Q: The target is a peptidyl-prolyl cis-trans isomerase, with this sequence: MSQNKNRPLSQNKNRPRLLLTSHGRAAVLSGPCAKVEPMSMEKPEIDFPGEAPDDMVIDDIVVGTGDEAKAGDTVIVHYVGVAHSSGEEFDASYNRQEPLRFRLGIGQVISGWDQGVVGMKVGGRRQLTIPPHLGYGDRGAGGVIKPGETLIFVVDLLGVR

The starting design is an 87-residue minibinder: MDFDRKLSKEEVEERVSDMRKFLKLNERFRKEGAESLTKEEQYFIVRFAGSVAQVYQEVLEYVERGGDSSLEEILEEMQKFLKEMFQ

Structure prediction before any mutation:
Amino acid sequence: MSQNKNRPLSQNKNRPRLLLTSHGRAAVLSGPCAKVEPMSMEKPEIDFPGEAPDDMVIDDIVVGTGDEAKAGDTVIVHYVGVAHSSGEEFDASYNRQEPLRFRLGIGQVISGWDQGVVGMKVGGRRQLTIPPHLGYGDRGAGGVIKPGETLIFVVDLLGVR
Amino acid sequence: MDFDRKLSKEEVEERVSDMRKFLKLNERFRKEGAESLTKEEQYFIVRFAGSVAQVYQEVLEYVERGGDSSLEEILEEMQKFLKEMFQ
């Protein structure tokens, strides 16, 4: 684990055994976090992959058990997006507490999403490392996403129709 | 997850205002670069780009259910933009 970020683990530090009686002892209840099933309302942390890859990398953090997303479907997702070069988050639907709905595979989103979300199953969490040619290319976006930027997204699939 | 949420007229007006703002700011960015924009405007472009597909679909659905047909003009501009941006 990286000490440079000092991020808390999903468990408390060294004292998780800690649910106590109600008689002045602290109640610590630690249920399983979304290690097996992502909670749709929890914003993920993004693992930084080191070097920017030449091709898109798809990494299933959690494989969903529900309906599969196919091209042409309408999907509802949560996501977090980070620029590879800086580690800076440029957008996250979690910050708005509002999922994104779109039709998959028809060019309404960057090509990396149209390709990378296909095949996810509802309840799944997938990391997409998207090279520039499947993202915002040499143009970038608004100055925040630089020309030639590799994008890292974590996408949670919440629904498919 | 509400696949069938319908925007009110007021919500559609806000979305259309955002679409017009986005088109204007993104054109300025393309022509003059990021230095022509405030940081707030730069993040608006990126954040709106991430939700533009939903906004487009919401406004399209409003027009299709008998809403303001004059909005077809901005929908055509946004459709052209989506093809150029994401293709």

Where do they meet?

A: The binder's opening loop lies against target strands around I76 and R161. Its helix 2 runs past target V144, F90 and R101, while helix 1 meets the target's G142 loop and helix 3 its Q108 loop and Y136. All structures and binding effects here are computed, not measured.

Q: Taking the starting design as the reference, do A49L, Q54Y and Q57V make a better binder?

A: No, a poorer one is predicted. In helix 2, Q54 rests against target L100 and R101 and hydrogen-bonds to the R101 backbone. Tyrosine reaches target F102 but gives up that bond, a plausible cost. L49 and V57 only graze the target, like the residues they replace.

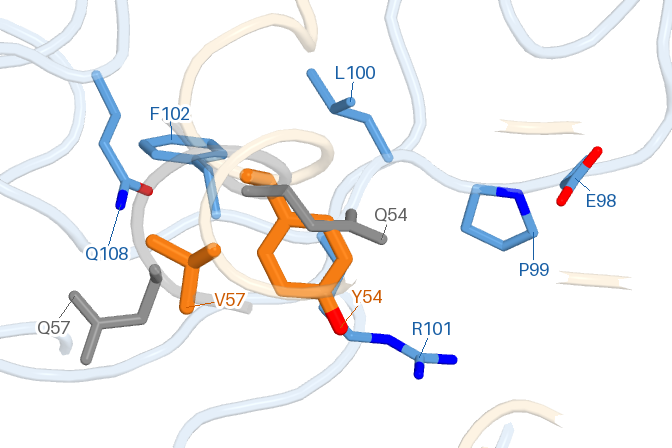
Q54Y and Q57V near target R101 and Q108, with old side chains gray, new ones orange and target residues blue. Here and below, any dashes link polar atoms that lie close in one sampled model; the discussion ignores those that don't recur across predictions.

Q: If the binder carries Q42R, does binding get stronger?

A: No, it is expected to weaken. Either side chain at this helix 2 position lies against target G142, so the contacts don't explain the drop.

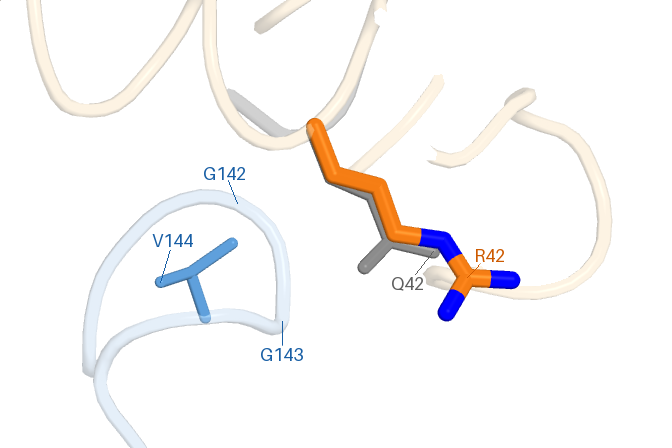
Q42R beside target G142, G143 and V144.

Q: With L82M and M85E, does binding suffer?

A: No, predicted binding improves, and this design becomes the reference. In helix 3, E85 trades methionine's contact with target Y136 for a salt bridge to target R139. M82 settles against target Q108, which leucine only brushes, and binder A49 now meets Y136. Both charge pairing and closer packing may contribute.

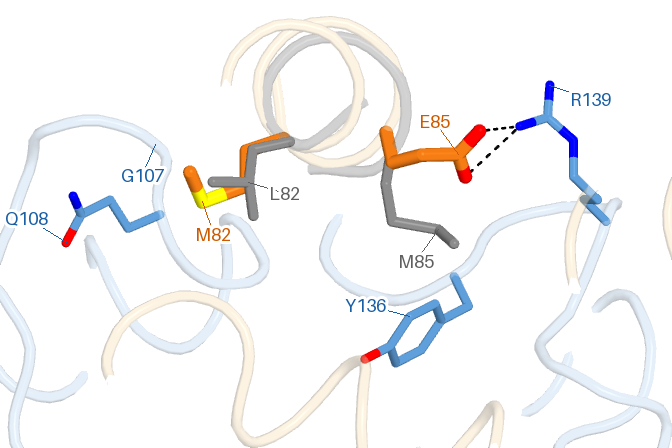
L82M and M85E with target Q108, Y136 and R139.

Q: Is the design with Y56M and E58R tighter or looser than the reference?

A: Far looser, by prediction, with no reliable bound arrangement. In the reference's helix 2, Y56 skims target Q108 and E58 sits near target E98. Removing that like-charge pairing looks helpful, so the result has no clear explanation.

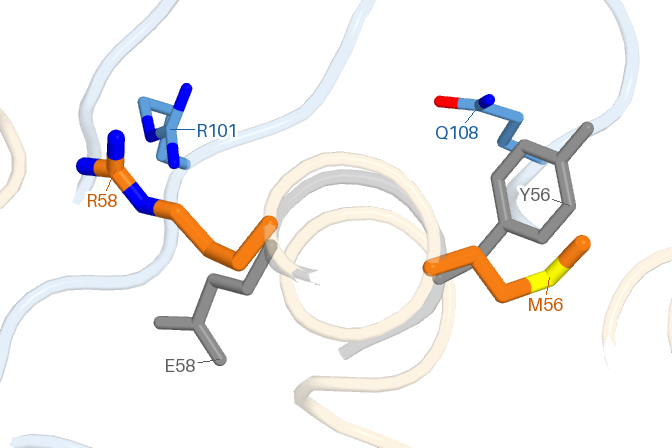
Y56M and E58R overlaid on the earlier pose, near target R101 and Q108.

Q: Do M1T and Q54W improve binding?

A: No, modelled binding declines sharply. Threonine loses the opening methionine's hydrophobic contact with target I76 and L158. Tryptophan lies against target T74 and R101 without glutamine's hydrogen bond, and binder E61 loses its salt bridge to R101. Either change could be responsible.

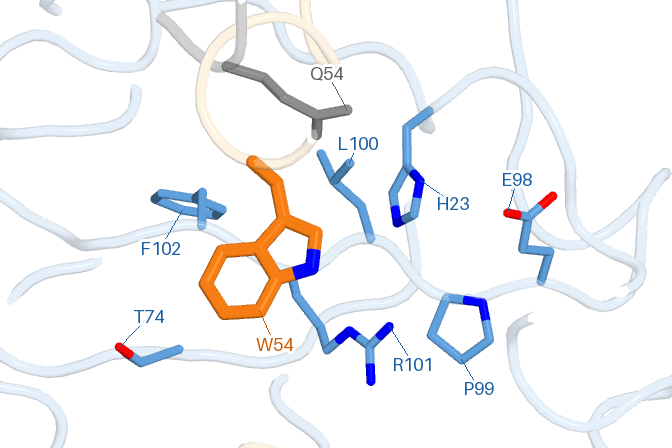
Q54W among target T74, L100 and R101.

Q: Would D4Y, G50N and A53L be expected to raise or lower binding?

A: Lower it greatly, most likely, and the binder's placement becomes uncertain. Tyrosine cannot keep the opening loop's salt bridge from D4 to target R161. In helix 2, G50 sits near target Y79 and D91, and A53 against target F102 and Q108, where larger side chains may not fit.

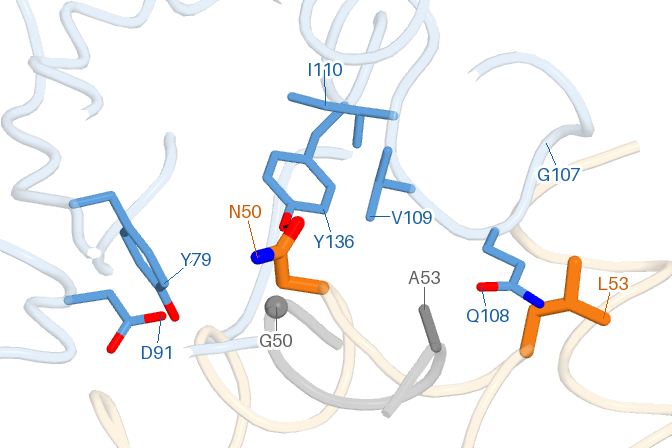
G50N and A53L with target Y79, D91 and Q108.

Q: Does F3D make a better binder?

A: No, a much poorer one is predicted, with no dependable pose. From the opening loop, F3 covers target T74, V75, I76, G159, V160 and R161. A small, charged aspartate probably cannot replace an aromatic ring on this largely nonpolar patch, even with an arginine nearby.

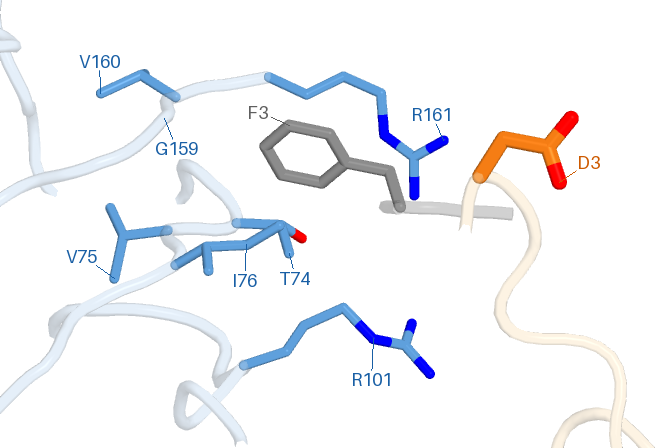
F3D overlaid on the earlier pose, by target I76, V160 and R161.

Q: With G50L, Q54N and M82Q, does binding get stronger?

A: No, it is computed to weaken greatly. L50 reaches target Y79, W113 and F153, but the shorter N54 lacks the hydrogen bond to target R101, and Q82 only grazes target Q108. Binder A49 also loses target Y136, and F86 its backbone hydrogen bond to target S111. New hydrophobic contacts apparently need not mean a better overall fit.

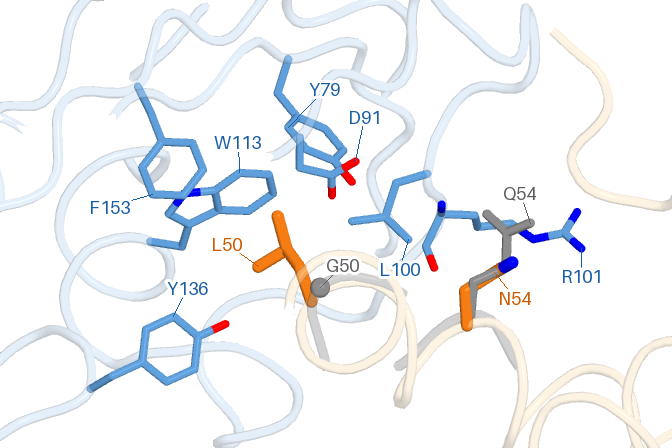
G50L and Q54N with target Y79, R101, W113 and F153.

Q: Does binding suffer with R30E?

A: Yes, severely in the prediction, which finds no trustworthy pose. R30, in helix 1, lies against target R139 despite their like charges. Glutamate looks more complementary, so perhaps arginine's packing matters more than the repulsion, though the cause is unclear.

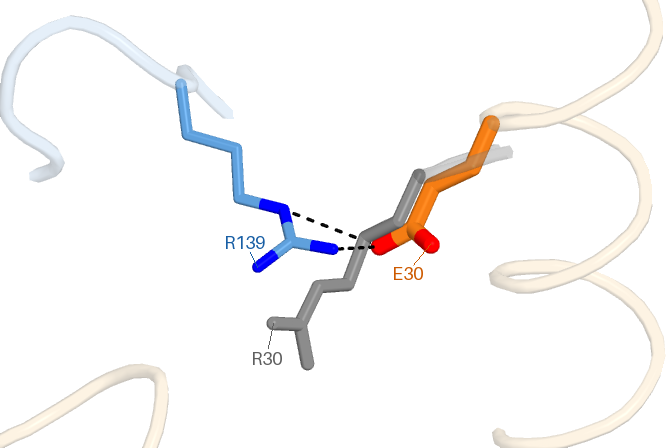
R30E beside target R139.

Q: On the present reference, does Q42R give a tighter or looser binder?

A: Tighter, by prediction, and the change is kept. Arginine again lies against target G142, just as glutamine does. The same change fares worse without L82M and M85E, so context may matter, but the contacts don't explain the reversal.

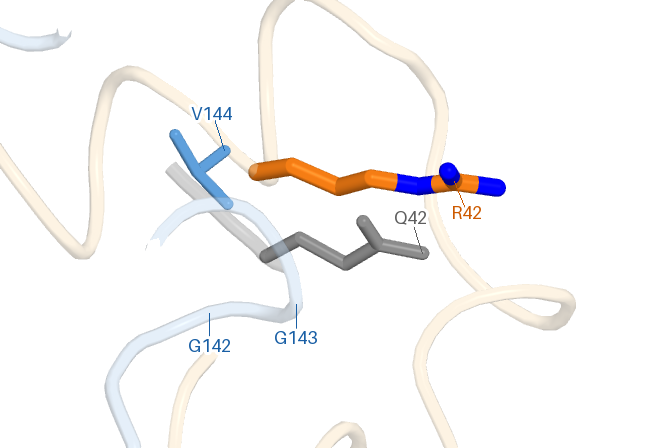
Q42R with target G142, G143 and V144.

Q: Do Y43R, A53P and M82F improve binding?

A: No, predicted binding falls steeply and the binder shifts. Y43 hydrogen-bonds to target E88 and rests on target F90 and V144, whereas arginine finds no lasting partner. Binder V46 and R47 lose contacts too. P53 touches target L100, F102 and V109, but proline may distort helix 2. F82 still meets target Q108.

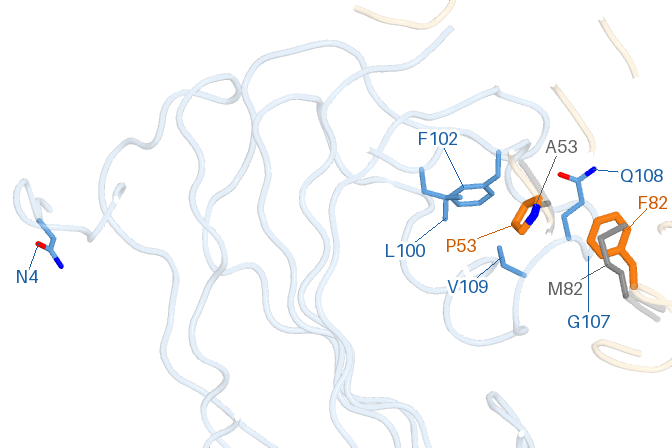
A53P and M82F near target L100, F102, Q108 and V109.

Q: Should F3Y, E14R and F29N raise or lower binding?

A: Lower it substantially, the predictions say, and the pose moves. Y3 keeps only target I76 from phenylalanine's broad patch. In helix 1, F29 covers target A141 to G143, while asparagine merely brushes G142. Position 14 has no stable contact either way, so lost aromatic packing is the likelier cause.

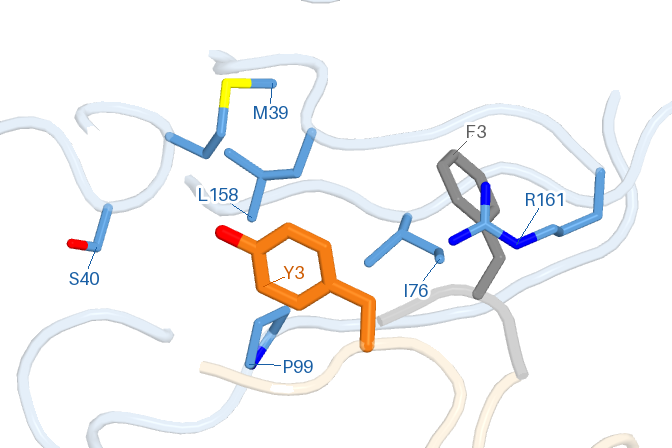
F3Y near target I76, L158 and R161, with the old binder overlaid on the new pose.

Q: Is the design with R5M, D18I and Q57K a better binder?

A: No, it is predicted to be far poorer, with no well-defined placement. R5 in the opening loop and D18 in helix 1 make no lasting target contact, and Q57 skims target R101 and Q108. Lysine might repel R101, but the contacts explain little.

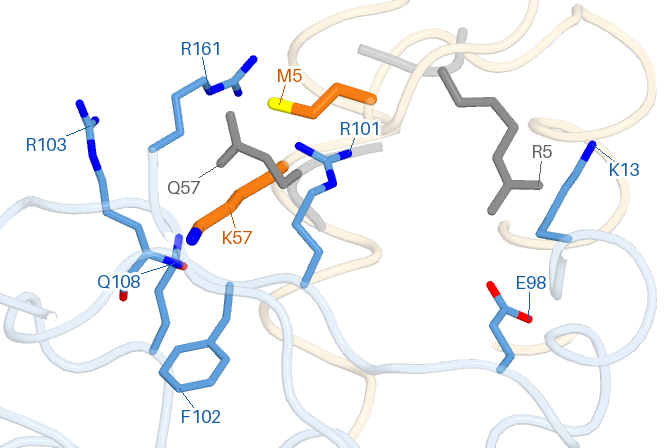
R5M and Q57K overlaid on the earlier pose, with target R101, Q108 and R161.

Q: If the binder carries A49M, V55A and Q57L, does binding get stronger?

A: Yes, it is expected to, and this becomes the reference. Along helix 2, L57 lies against target R101 and F102, M49 keeps contact with target Y136, and position 55 stays off the interface. Binder Y56 settles onto target Q108, although F86 loses target Y136 and S111. Added hydrophobic packing may outweigh those losses, but no single change can be credited.

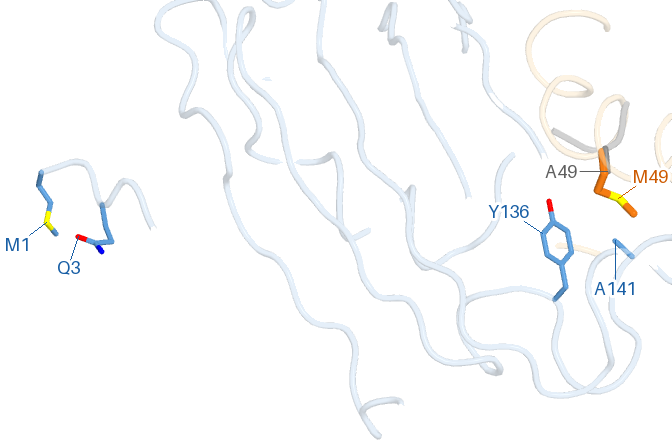
A49M near target Y136 and A141.

Q: Does binding suffer with F3H and I45Q?

A: Yes, heavily in the prediction, and no reliable pose emerges. Histidine is smaller and more polar than the phenylalanine on the target's I76 patch, and glutamine replaces helix 2's isoleucine against target G142. Both may weaken nonpolar packing.

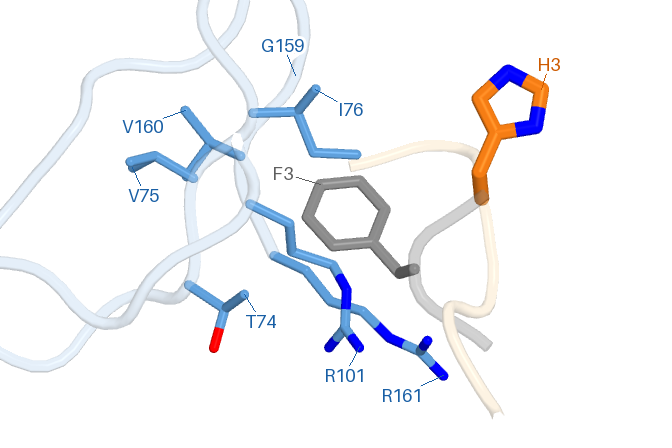
F3H overlaid on the earlier pose, by target I76, V160 and R161.

Q: Is the design with R15T, R47F and F86Y tighter or looser?

A: Much looser, as modelled, with its placement unresolved. In the reference, helix 1's R15 grazes target E98, R47 lies against target D91, and F86 covers target G107 to I110. Removing positive charges near acidic residues could hurt, as could adding a hydroxyl to a closely packed ring.

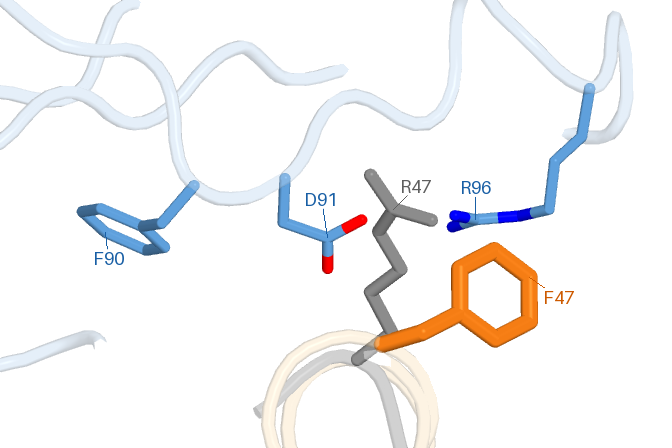
R47F overlaid on the earlier pose, near target F90, D91 and R96.

Q: Would A53V and F86V be expected to raise or lower binding?

A: Lower it markedly, most likely, leaving no dependable bound structure. Branched valine may crowd target F102 and Q108 at position 53, yet be too small at position 86 to cover target G107 to I110.

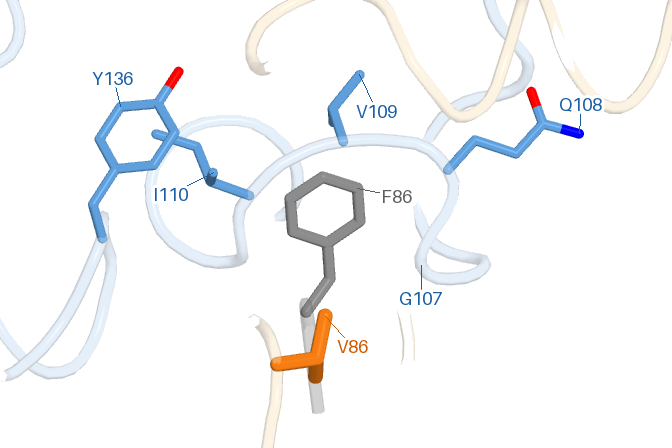
F86V with target Q108, V109 and I110.

Q: Which design comes out best overall?

A: The one carrying Q42R, A49M, V55A, Q57L, L82M and M85E. It is predicted to bind far better than the start, with a confidently modelled interface: MDFDRKLSKEEVEERVSDMRKFLKLNERFRKEGAESLTKEERYFIVRFMGSVAQAYLEVLEYVERGGDSSLEEILEEMQKFMKEEFQ

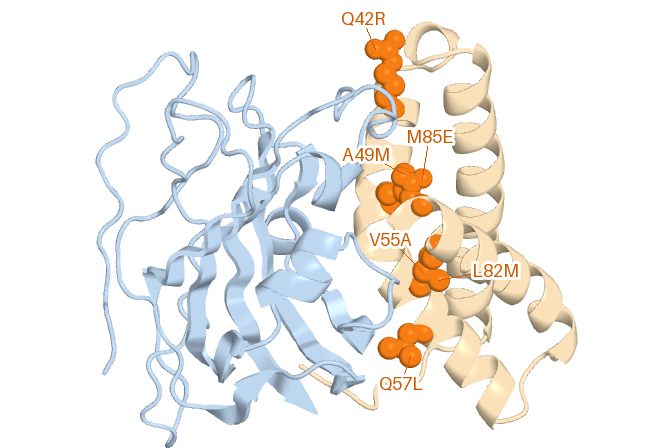
The final complex, with the target pale blue, the binder pale orange and side chains that differ from the start as orange spheres.

Q: What does this target want from a binder?

A: The predictions favor phenylalanine at binder position 3, on the strands around target I76, and arginine at 30; an acidic replacement at either is enough to do severe harm. R42 helps in one background and hurts in another.

The remaining evidence comes from grouped changes. It favors aromatic F29, Y43 and F86 against the target's loops, small residues at 50 and 53, and Q54 for its hydrogen bond to the target's R101 backbone. Nonpolar M49, L57 and M82 suit target Y136, F102 and Q108 respectively, while acidic D4, E61 and E85 pair with target R161, R101 and R139.

The predictions disfavor shrinking the aromatic anchors or making them more polar, putting bulk or proline at helix 2's small positions, and reversing a charge merely because a like charge lies nearby.